Interviewer: The target is the flagellar assembly factor FliW from Eubacteriales: MEIMTRDFGKVNIDESKIFNFPSGLFAFEECRQFALLSPLGDGVYPMWLQSTENVTPCFIVFDPAIIDGAYKITLNSSEKKLLKINDSSNVRCLSIAVVPEDYKKTTVNMKCPIVINSDENLAAQVILPEKYEIRLPIYVDKGAK

The starting minibinder is: MDAEEVLKEAAKLMSEDPEFRKAVEKFLKRYIKYKEENGKKIDYVDIIKILALMIFIYYLENR

Backbone model:
Amino acid sequence: MEIMTRDFGKVNIDESKIFNFPSGLFAFEECRQFALLSPLGDGVYPMWLQSTENVTPCFIVFDPAIIDGAYKITLNSSEKKLLKINDSSNVRCLSIAVVPEDYKKTTVNMKCPIVINSDENLAAQVILPEKYEIRLPIYVDKGAK
Amino acid sequence: MDAEEVLKEAAKLMSEDPEFRKAVEKFLKRYIKYKEENGKKIDYVDIIKILALMIFIYYLENR
């Protein structure tokens, strides 16, 4: 599929990288299909979650496990049904980053990740029961002068 | 880091790690190609933002 993207223009995207969002995204419930772009190379973060329908919205996404190695998701039965998730499903998480002009103020939403069933190409943004930050700063000062 | 420090650190990592270099080169090629083909100005703030994220991820993955 060829799509127009916010940051990279026309891109040919493999159908395995196109995901259906039955409920859209928070604040973008009408956007029901996104492509996961890997412009830095296959499997290399950051990635871009790009609407296939318009050049916006487009989100920079991380693997939350890179940020928090103990990151754990718990899905309820409704979420599992929505995404057709069972014990054998290939499940993936993405965290949305907000990257302002001053990049040092970048935050990542660890509380409300995008959960993907890779086998079904289905995805949804969920609110985790675990205590994570919605706006986790990633450039925290570690002994700044 | 300011923009100059981000560029210096990215250059350092590019010289030390071929995979980091390849990722930066792919990003820059694809971003610049888009800007040139559409007559758009290159926004160096956008480049600095992404390089900073790549450096951050690199050091997290190599801790």
């Amino acid at each position: 599929m060829e799509i127009m993207t916010r940051d990279f223009g026309k891109v040919n995207i493999d159908e395995s990288k196109i995901f259906n969002f039955p409920s859209g995204l928070f604040a973008f419930e009408e956007c029901r299909q996104f492509a996961l772009l890997s412009p830095l190379g296959d499997g290399v973060y950051p990635m871009w979650l790009q609407s296939t329908e318009n050049v916006t919205p487009c989100f920079i996404v991380f693997d939350p496990a890179i940020i928090d190695g103990a990151y754990k998701i718990t899905l309820n039965s409704s979420e599992k049904k929505l995404l057709k998730i069972n014990d054998s499903s290939n499940v993936r998480c993405l965290s949305i980053a907000v990257v302002p002009e001053d990049y040092k103020k970048t935050t990542v939403n660890m509380k409300c990740p995008i959960v993907i069933n890779s086998d079904e190409n289905l995805a949804a943004q969920v609110i985790l029961p675990e205590k994570y930050e919605i706006r986790l700063p990633i450039y925290v000062d570690k002994g700044a002068k | 880091m300011d923009a100059e420090e981000v560029l210096k650190e990215a250059a350092k990592l590019m010289s030390e790690d071929p995979e980091f270099r390849k990722a930066v080169e792919k990003f820059l090629k694809r971003y610049i190609k888009y800007k040139e083909e559409n007559g758009k100005k290159i926004d160096y703030v956008d480049i600095i933002k992404i390089l900073a994220l790549m450096i951050f991820i690199y050091y997290l993955e190599n801790r």

Designer: Every structure and outcome here is a computed prediction, not a measurement.

Interviewer: The first design is Val45→Gln/Leu53→Gly. Binder Val45 grazes target Glu101, while Leu53 rests against target Pro46 and Phe62 and hydrogen-bonds through its backbone to Tyr139. Is this harmful or helpful?

Designer: Very harmful, by prediction: no reliable binding arrangement emerges. Glycine probably leaves a hydrophobic hollow empty and loosens helix 3, though neither change is tested alone.

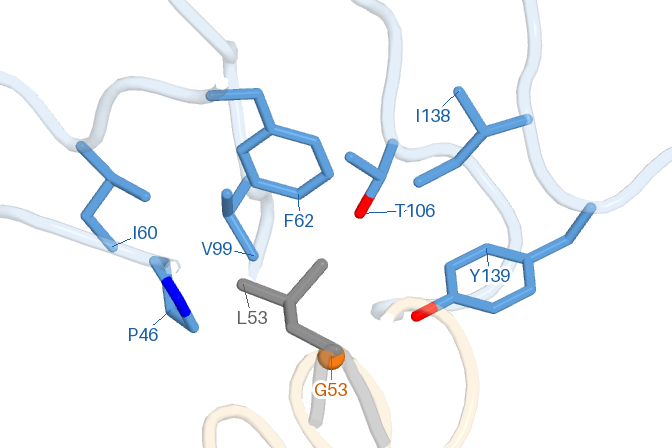
Leu53→Gly on the baseline pose near target Pro46, Phe62 and Tyr139, with the old side chain gray, the new residue orange and target residues blue. Throughout, dashed lines are the polar contacts of just the one model drawn; a bond that most other predictions lack is treated as absent in the text.

Interviewer: In Phe27→Glu/Arg30→Trp, the phenylalanine contacts target Phe8, Leu40 and Trp48, and the arginine hydrogen-bonds to target Pro39's backbone. My colleague expects poorer binding. Do you?

Designer: Yes, predicted binding is far poorer, with no dependable pose. A charge among hydrophobic residues is probably costly, and tryptophan may add crowding.

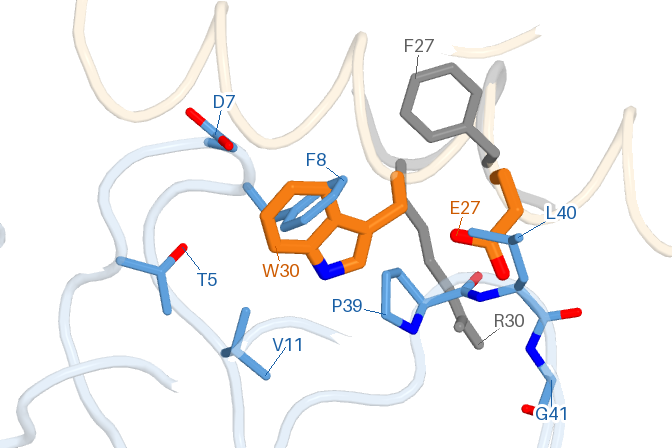
Phe27→Glu/Arg30→Trp on the baseline pose near target Phe8, Pro39 and Leu40.

Interviewer: Lys26→Phe/Arg30→Lys replaces helix 2 residues touching target Leu40 and Pro39, respectively. Does it outperform the baseline?

Designer: No, it is predicted to underperform badly, and its placement is uncertain. A rigid ring at 26 may fit poorly against this target loop, but the lysine could also contribute.

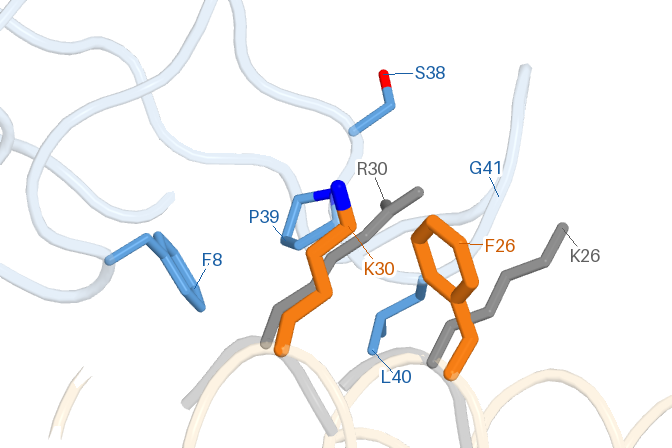
Lys26→Phe/Arg30→Lys beside target Pro39 and Leu40.

Interviewer: Leu53→Phe/Ile57→Lys alters two residues lying against target Pro46 and Phe62, with the isoleucine also reaching Tyr45 and Ile66. Does it damage the interface?

Designer: Yes, predicted binding suffers greatly, and no convincing complex forms. Phenylalanine may be too bulky, while lysine brings charge into a nonpolar patch.

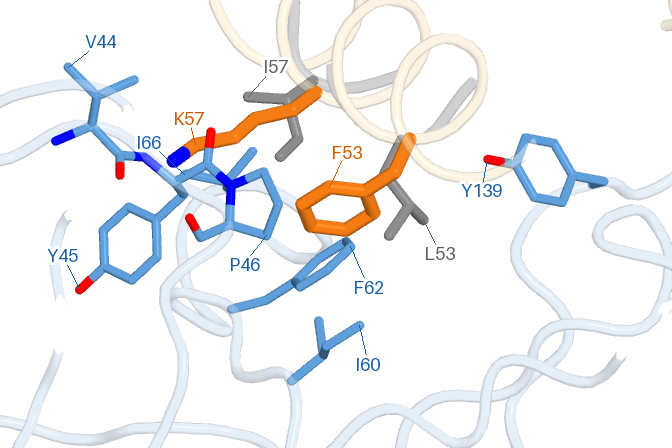
Leu53→Phe/Ile57→Lys on the baseline pose near target Pro46, Phe62 and Ile66.

Interviewer: Phe27→Tyr/Val45→Leu changes the ring against target Phe8, Leu40 and Trp48, and the valine near Glu101. Is binding increased, decreased or unchanged?

Designer: Increased, in the prediction, so this becomes the baseline. Tyr27 keeps the same partners and Leu45 has no steady contact, while binder Leu53 gains target Ile60 and binder Phe56 gains target Ile67. Helix 3 may sit more snugly, through either change.

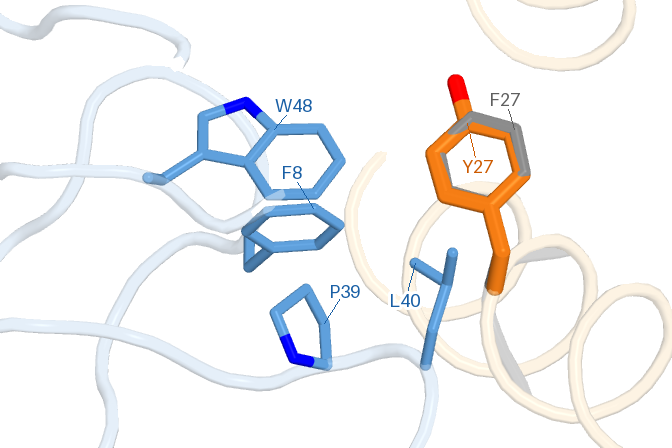
Phe27→Tyr among target Phe8, Leu40 and Trp48.

Interviewer: In Leu53→Tyr/Arg63→Gln, the leucine meets target Pro46, Ile60, Phe62 and Tyr139, and the arginine brushes Ile66 and Ile67. Helpful or harmful?

Designer: Predicted to be very harmful, leaving no trustworthy pose. Every replacement of Leu53 so far accompanies a large loss, suggesting a close fit, though each comes with another change.

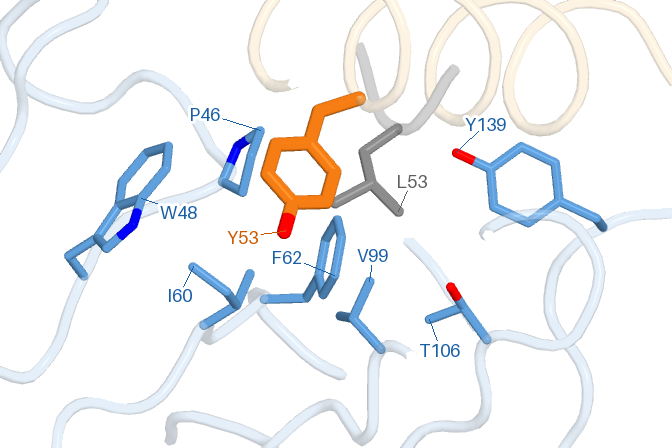
Leu53→Tyr near target Pro46, Ile60 and Phe62.

Interviewer: Lys49→Met replaces a side chain lying along target Val99, Glu101 and Tyr103. Is my colleague right to expect weaker binding?

Designer: Yes, modelled binding is far weaker, with no settled placement. Methionine is similarly long but neutral, so the positive charge near target Glu101 probably matters.

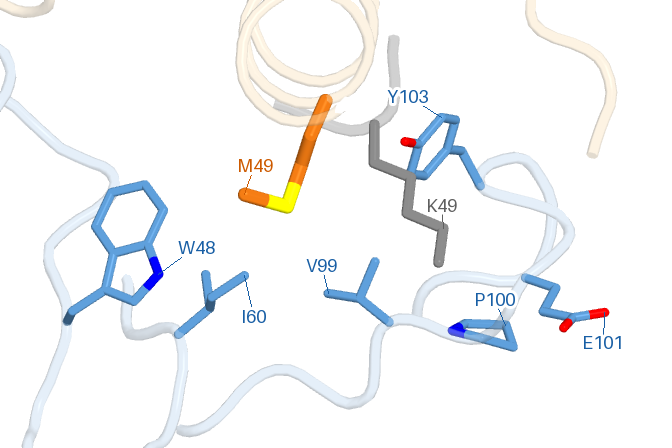
Lys49→Met beside target Val99, Glu101 and Tyr103.

Interviewer: In Tyr34→Trp/Arg63→Lys, the tyrosine covers target Asp7, Phe8 and Gly9, and the arginine skims Ile66 and Ile67. Does this beat the baseline?

Designer: No, it is predicted to do worse. Trp34 keeps the same partners and Lys63 has no lasting contact, which does little to explain the decline.

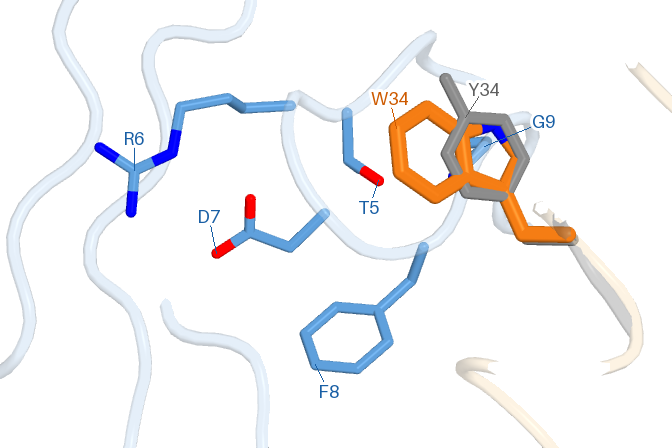
Tyr34→Trp beside target Asp7, Phe8 and Gly9.

Interviewer: Lys49→Met/Ile55→Gln changes the lysine against target Val99, Glu101 and Tyr103, plus an isoleucine with no steady target contact. Does the interface suffer?

Designer: Yes, severely, in the model. The binder shifts, and Met49 meets target Trp48 and Tyr103. Helix 2 gains some contacts, but binder Met1, Lys26 and Tyr27 lose target Tyr103, Leu40 and Phe8, respectively. Gln55 only grazes target Tyr139 and apparently cannot offset the missing lysine.

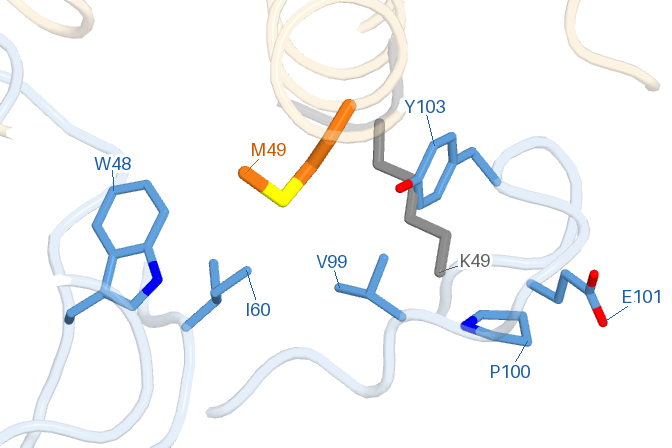
Lys49→Met near target Trp48, Glu101 and Tyr103.

Interviewer: Tyr27→Val/Lys49→Leu replaces the ring on target Phe8, Leu40 and Trp48 and that same lysine by Glu101. How would you classify the effect on binding?

Designer: Greatly decreased, by prediction, with no credible pose. Valine probably cannot fill the ring's space, and leucine, like methionine, lacks the charge.

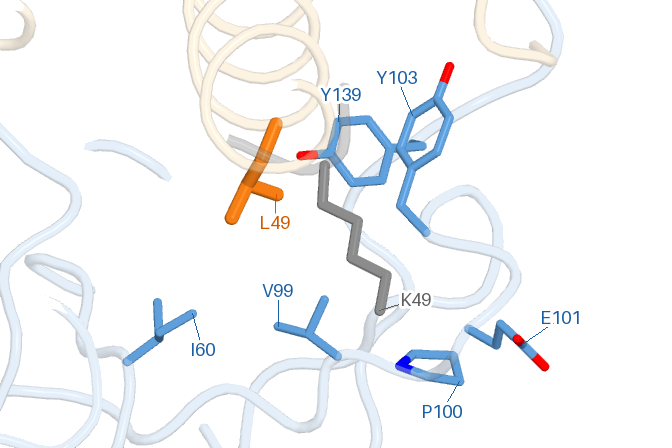
Lys49→Leu beside target Val99, Glu101 and Tyr103.

Interviewer: In Ala3→Lys/Ile48→Thr, the alanine brushes target Tyr103 and the isoleucine presses against it. Does this help or harm?

Designer: It harms predicted binding. Neither new residue holds a target contact, and binder Lys49, Phe56 and Ile57 lose target Tyr103, Ile67 and Ile66, respectively. Thinner packing around Tyr103 may loosen helix 3 along its length.

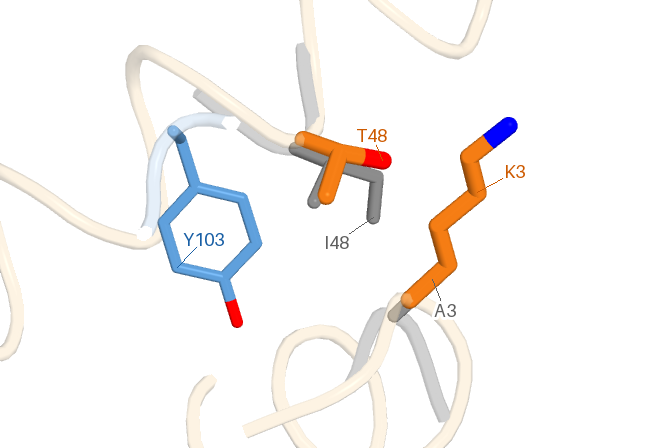
Ala3→Lys/Ile48→Thr around target Tyr103.

Interviewer: Met1→Trp changes a residue that touches target Lys145 and hydrogen-bonds through its backbone to Tyr103. My colleague suspects poorer binding. Is that so?

Designer: Yes, the prediction agrees. The backbone bond survives but the Lys145 contact goes, perhaps because a stiff ring adapts less readily than methionine.

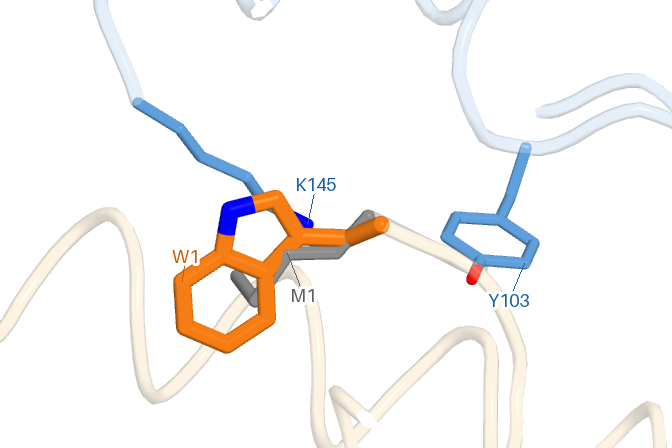
Met1→Trp with target Tyr103 and Lys145.

Interviewer: Leu60→Tyr alters a residue resting on target Ile66 and Ile67. Is it fair to say it outperforms the baseline?

Designer: No, predicted performance is on par, so Leu60 stays. Tyrosine touches both isoleucines too, suggesting that this edge has room for a ring without rewarding it.

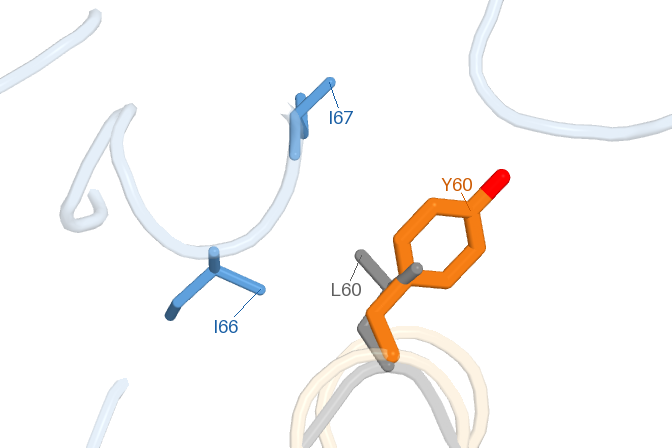
Leu60→Tyr beside target Ile66 and Ile67.

Interviewer: In Lys26→Asn/Arg30→Ala, the lysine leans on target Leu40 and the arginine bonds to Pro39's backbone. Does this damage the interface?

Designer: No, binding is predicted to benefit, and both changes enter the baseline. Asn26 still touches target Leu40 and now hydrogen-bonds to its backbone, while Ala30 trades target Pro39 for Phe8. Shorter side chains may let helix 2 nestle closer, which would fit the earlier losses with large rings here.

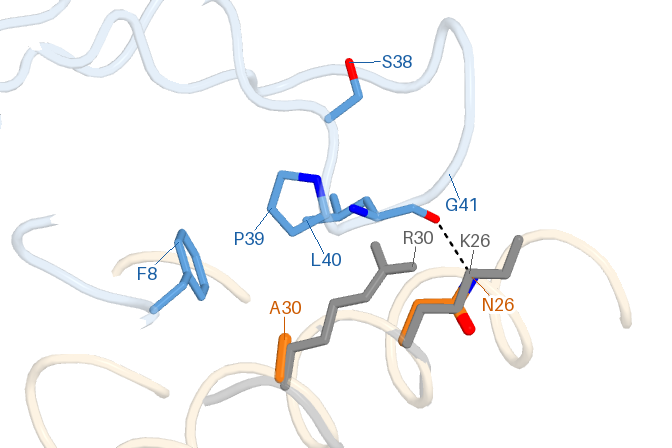
Lys26→Asn/Arg30→Ala near target Phe8, Pro39 and Leu40.

Interviewer: Ala3→Pro changes a residue at the start of helix 1 that lightly touches target Tyr103. Does binding rise, fall or hold?

Designer: It rises in the prediction, and Pro3 is kept. Its contact is just as faint, so contacts don't explain the gain. Proline often suits a helix's first turn and may steady this one.

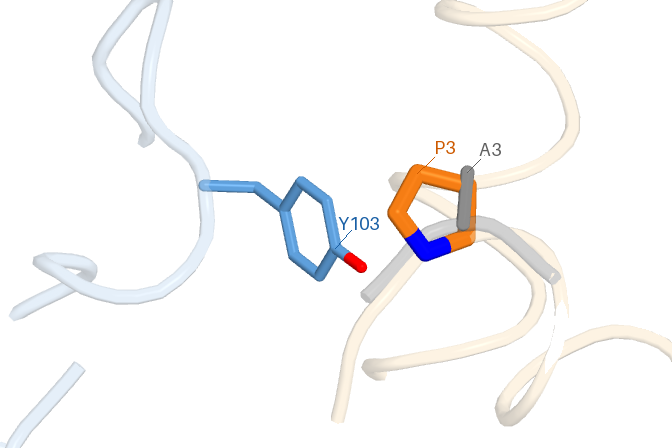
Ala3→Pro near target Tyr103.

Interviewer: In Lys40→Leu/Ala52→Phe, the binder's loop lysine has no steady partner, while the alanine touches target Tyr103 and bonds through its backbone to Tyr139. Harmful or helpful?

Designer: Helpful, as modelled, and both carry forward. Binder Leu40 makes no steady contact either, but Phe52 spreads across target Tyr103, Lys104, Ile138 and Tyr139. Target Tyr139 now bonds to binder Met1's backbone instead of those at 52 and 53, and binder Phe56 loses target Phe62 and Tyr139. The added aromatic packing plausibly outweighs these losses, though it isn't tested alone.

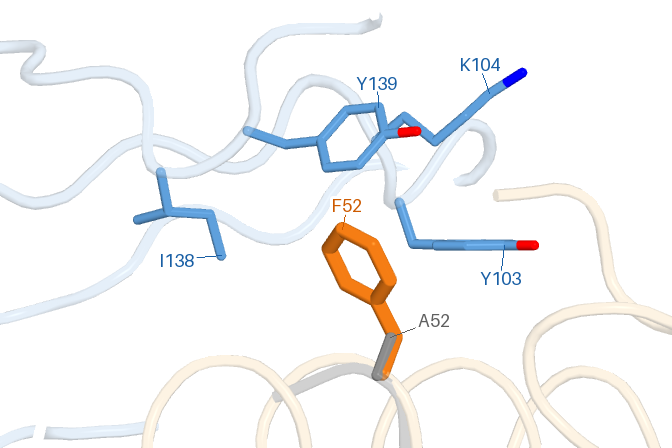
Ala52→Phe among target Tyr103, Lys104, Ile138 and Tyr139.

Interviewer: Lys49→Glu/Phe52→Leu replaces that ring and the lysine along target Val99, Glu101 and Tyr103. My colleague thinks it binds less well. Do you agree?

Designer: Yes, it is predicted to bind far less well, with no clear docking position. Glutamate probably repels target Glu101, and leucine may cover less surface than the ring.

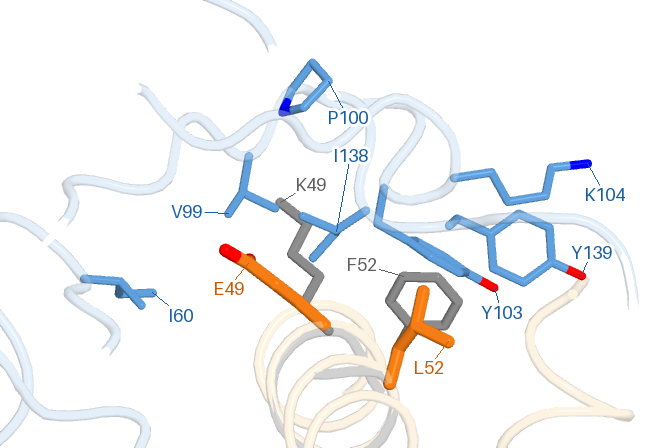
Lys49→Glu/Phe52→Leu near target Val99, Tyr103 and Tyr139.

Interviewer: Which design is best overall?

Designer: The one carrying Ala3→Pro/Lys26→Asn/Phe27→Tyr/Arg30→Ala/Lys40→Leu/Val45→Leu/Ala52→Phe. It is predicted to bind far better than the start, with a confidently modelled interface: MDPEEVLKEAAKLMSEDPEFRKAVENYLKAYIKYKEENGLKIDYLDIIKILFLMIFIYYLENR

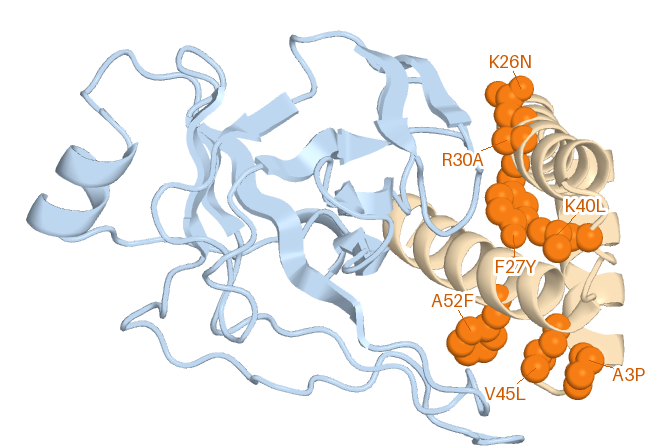
The final complex, with the target pale blue, the binder pale orange and side chains that differ from the start as orange spheres.

Interviewer: What does this target want from a binder?

Designer: The predictions favor a hydrophobic face on helix 3, with Leu53 against target Pro46, Ile60 and Phe62, Ile57 against Phe62 and Ile66, and leucine or tyrosine at 60. Around target Tyr103, they favor binder Met1, Pro3, a hydrophobic Ile48, an aromatic Phe52 and, most clearly, a positive Lys49 beside target Glu101.

On helix 2, they favor an aromatic ring at 27 against target Phe8, Leu40 and Trp48, flanked by a short hydrogen-bonding side chain at 26 and a small one at 30.

They argue against neutralizing or reversing the charge at 49. With less certainty, since these changes come in pairs, they also discourage charges at 27 or 57, glycine or rings at 53, and bulky rings at 26 or 30.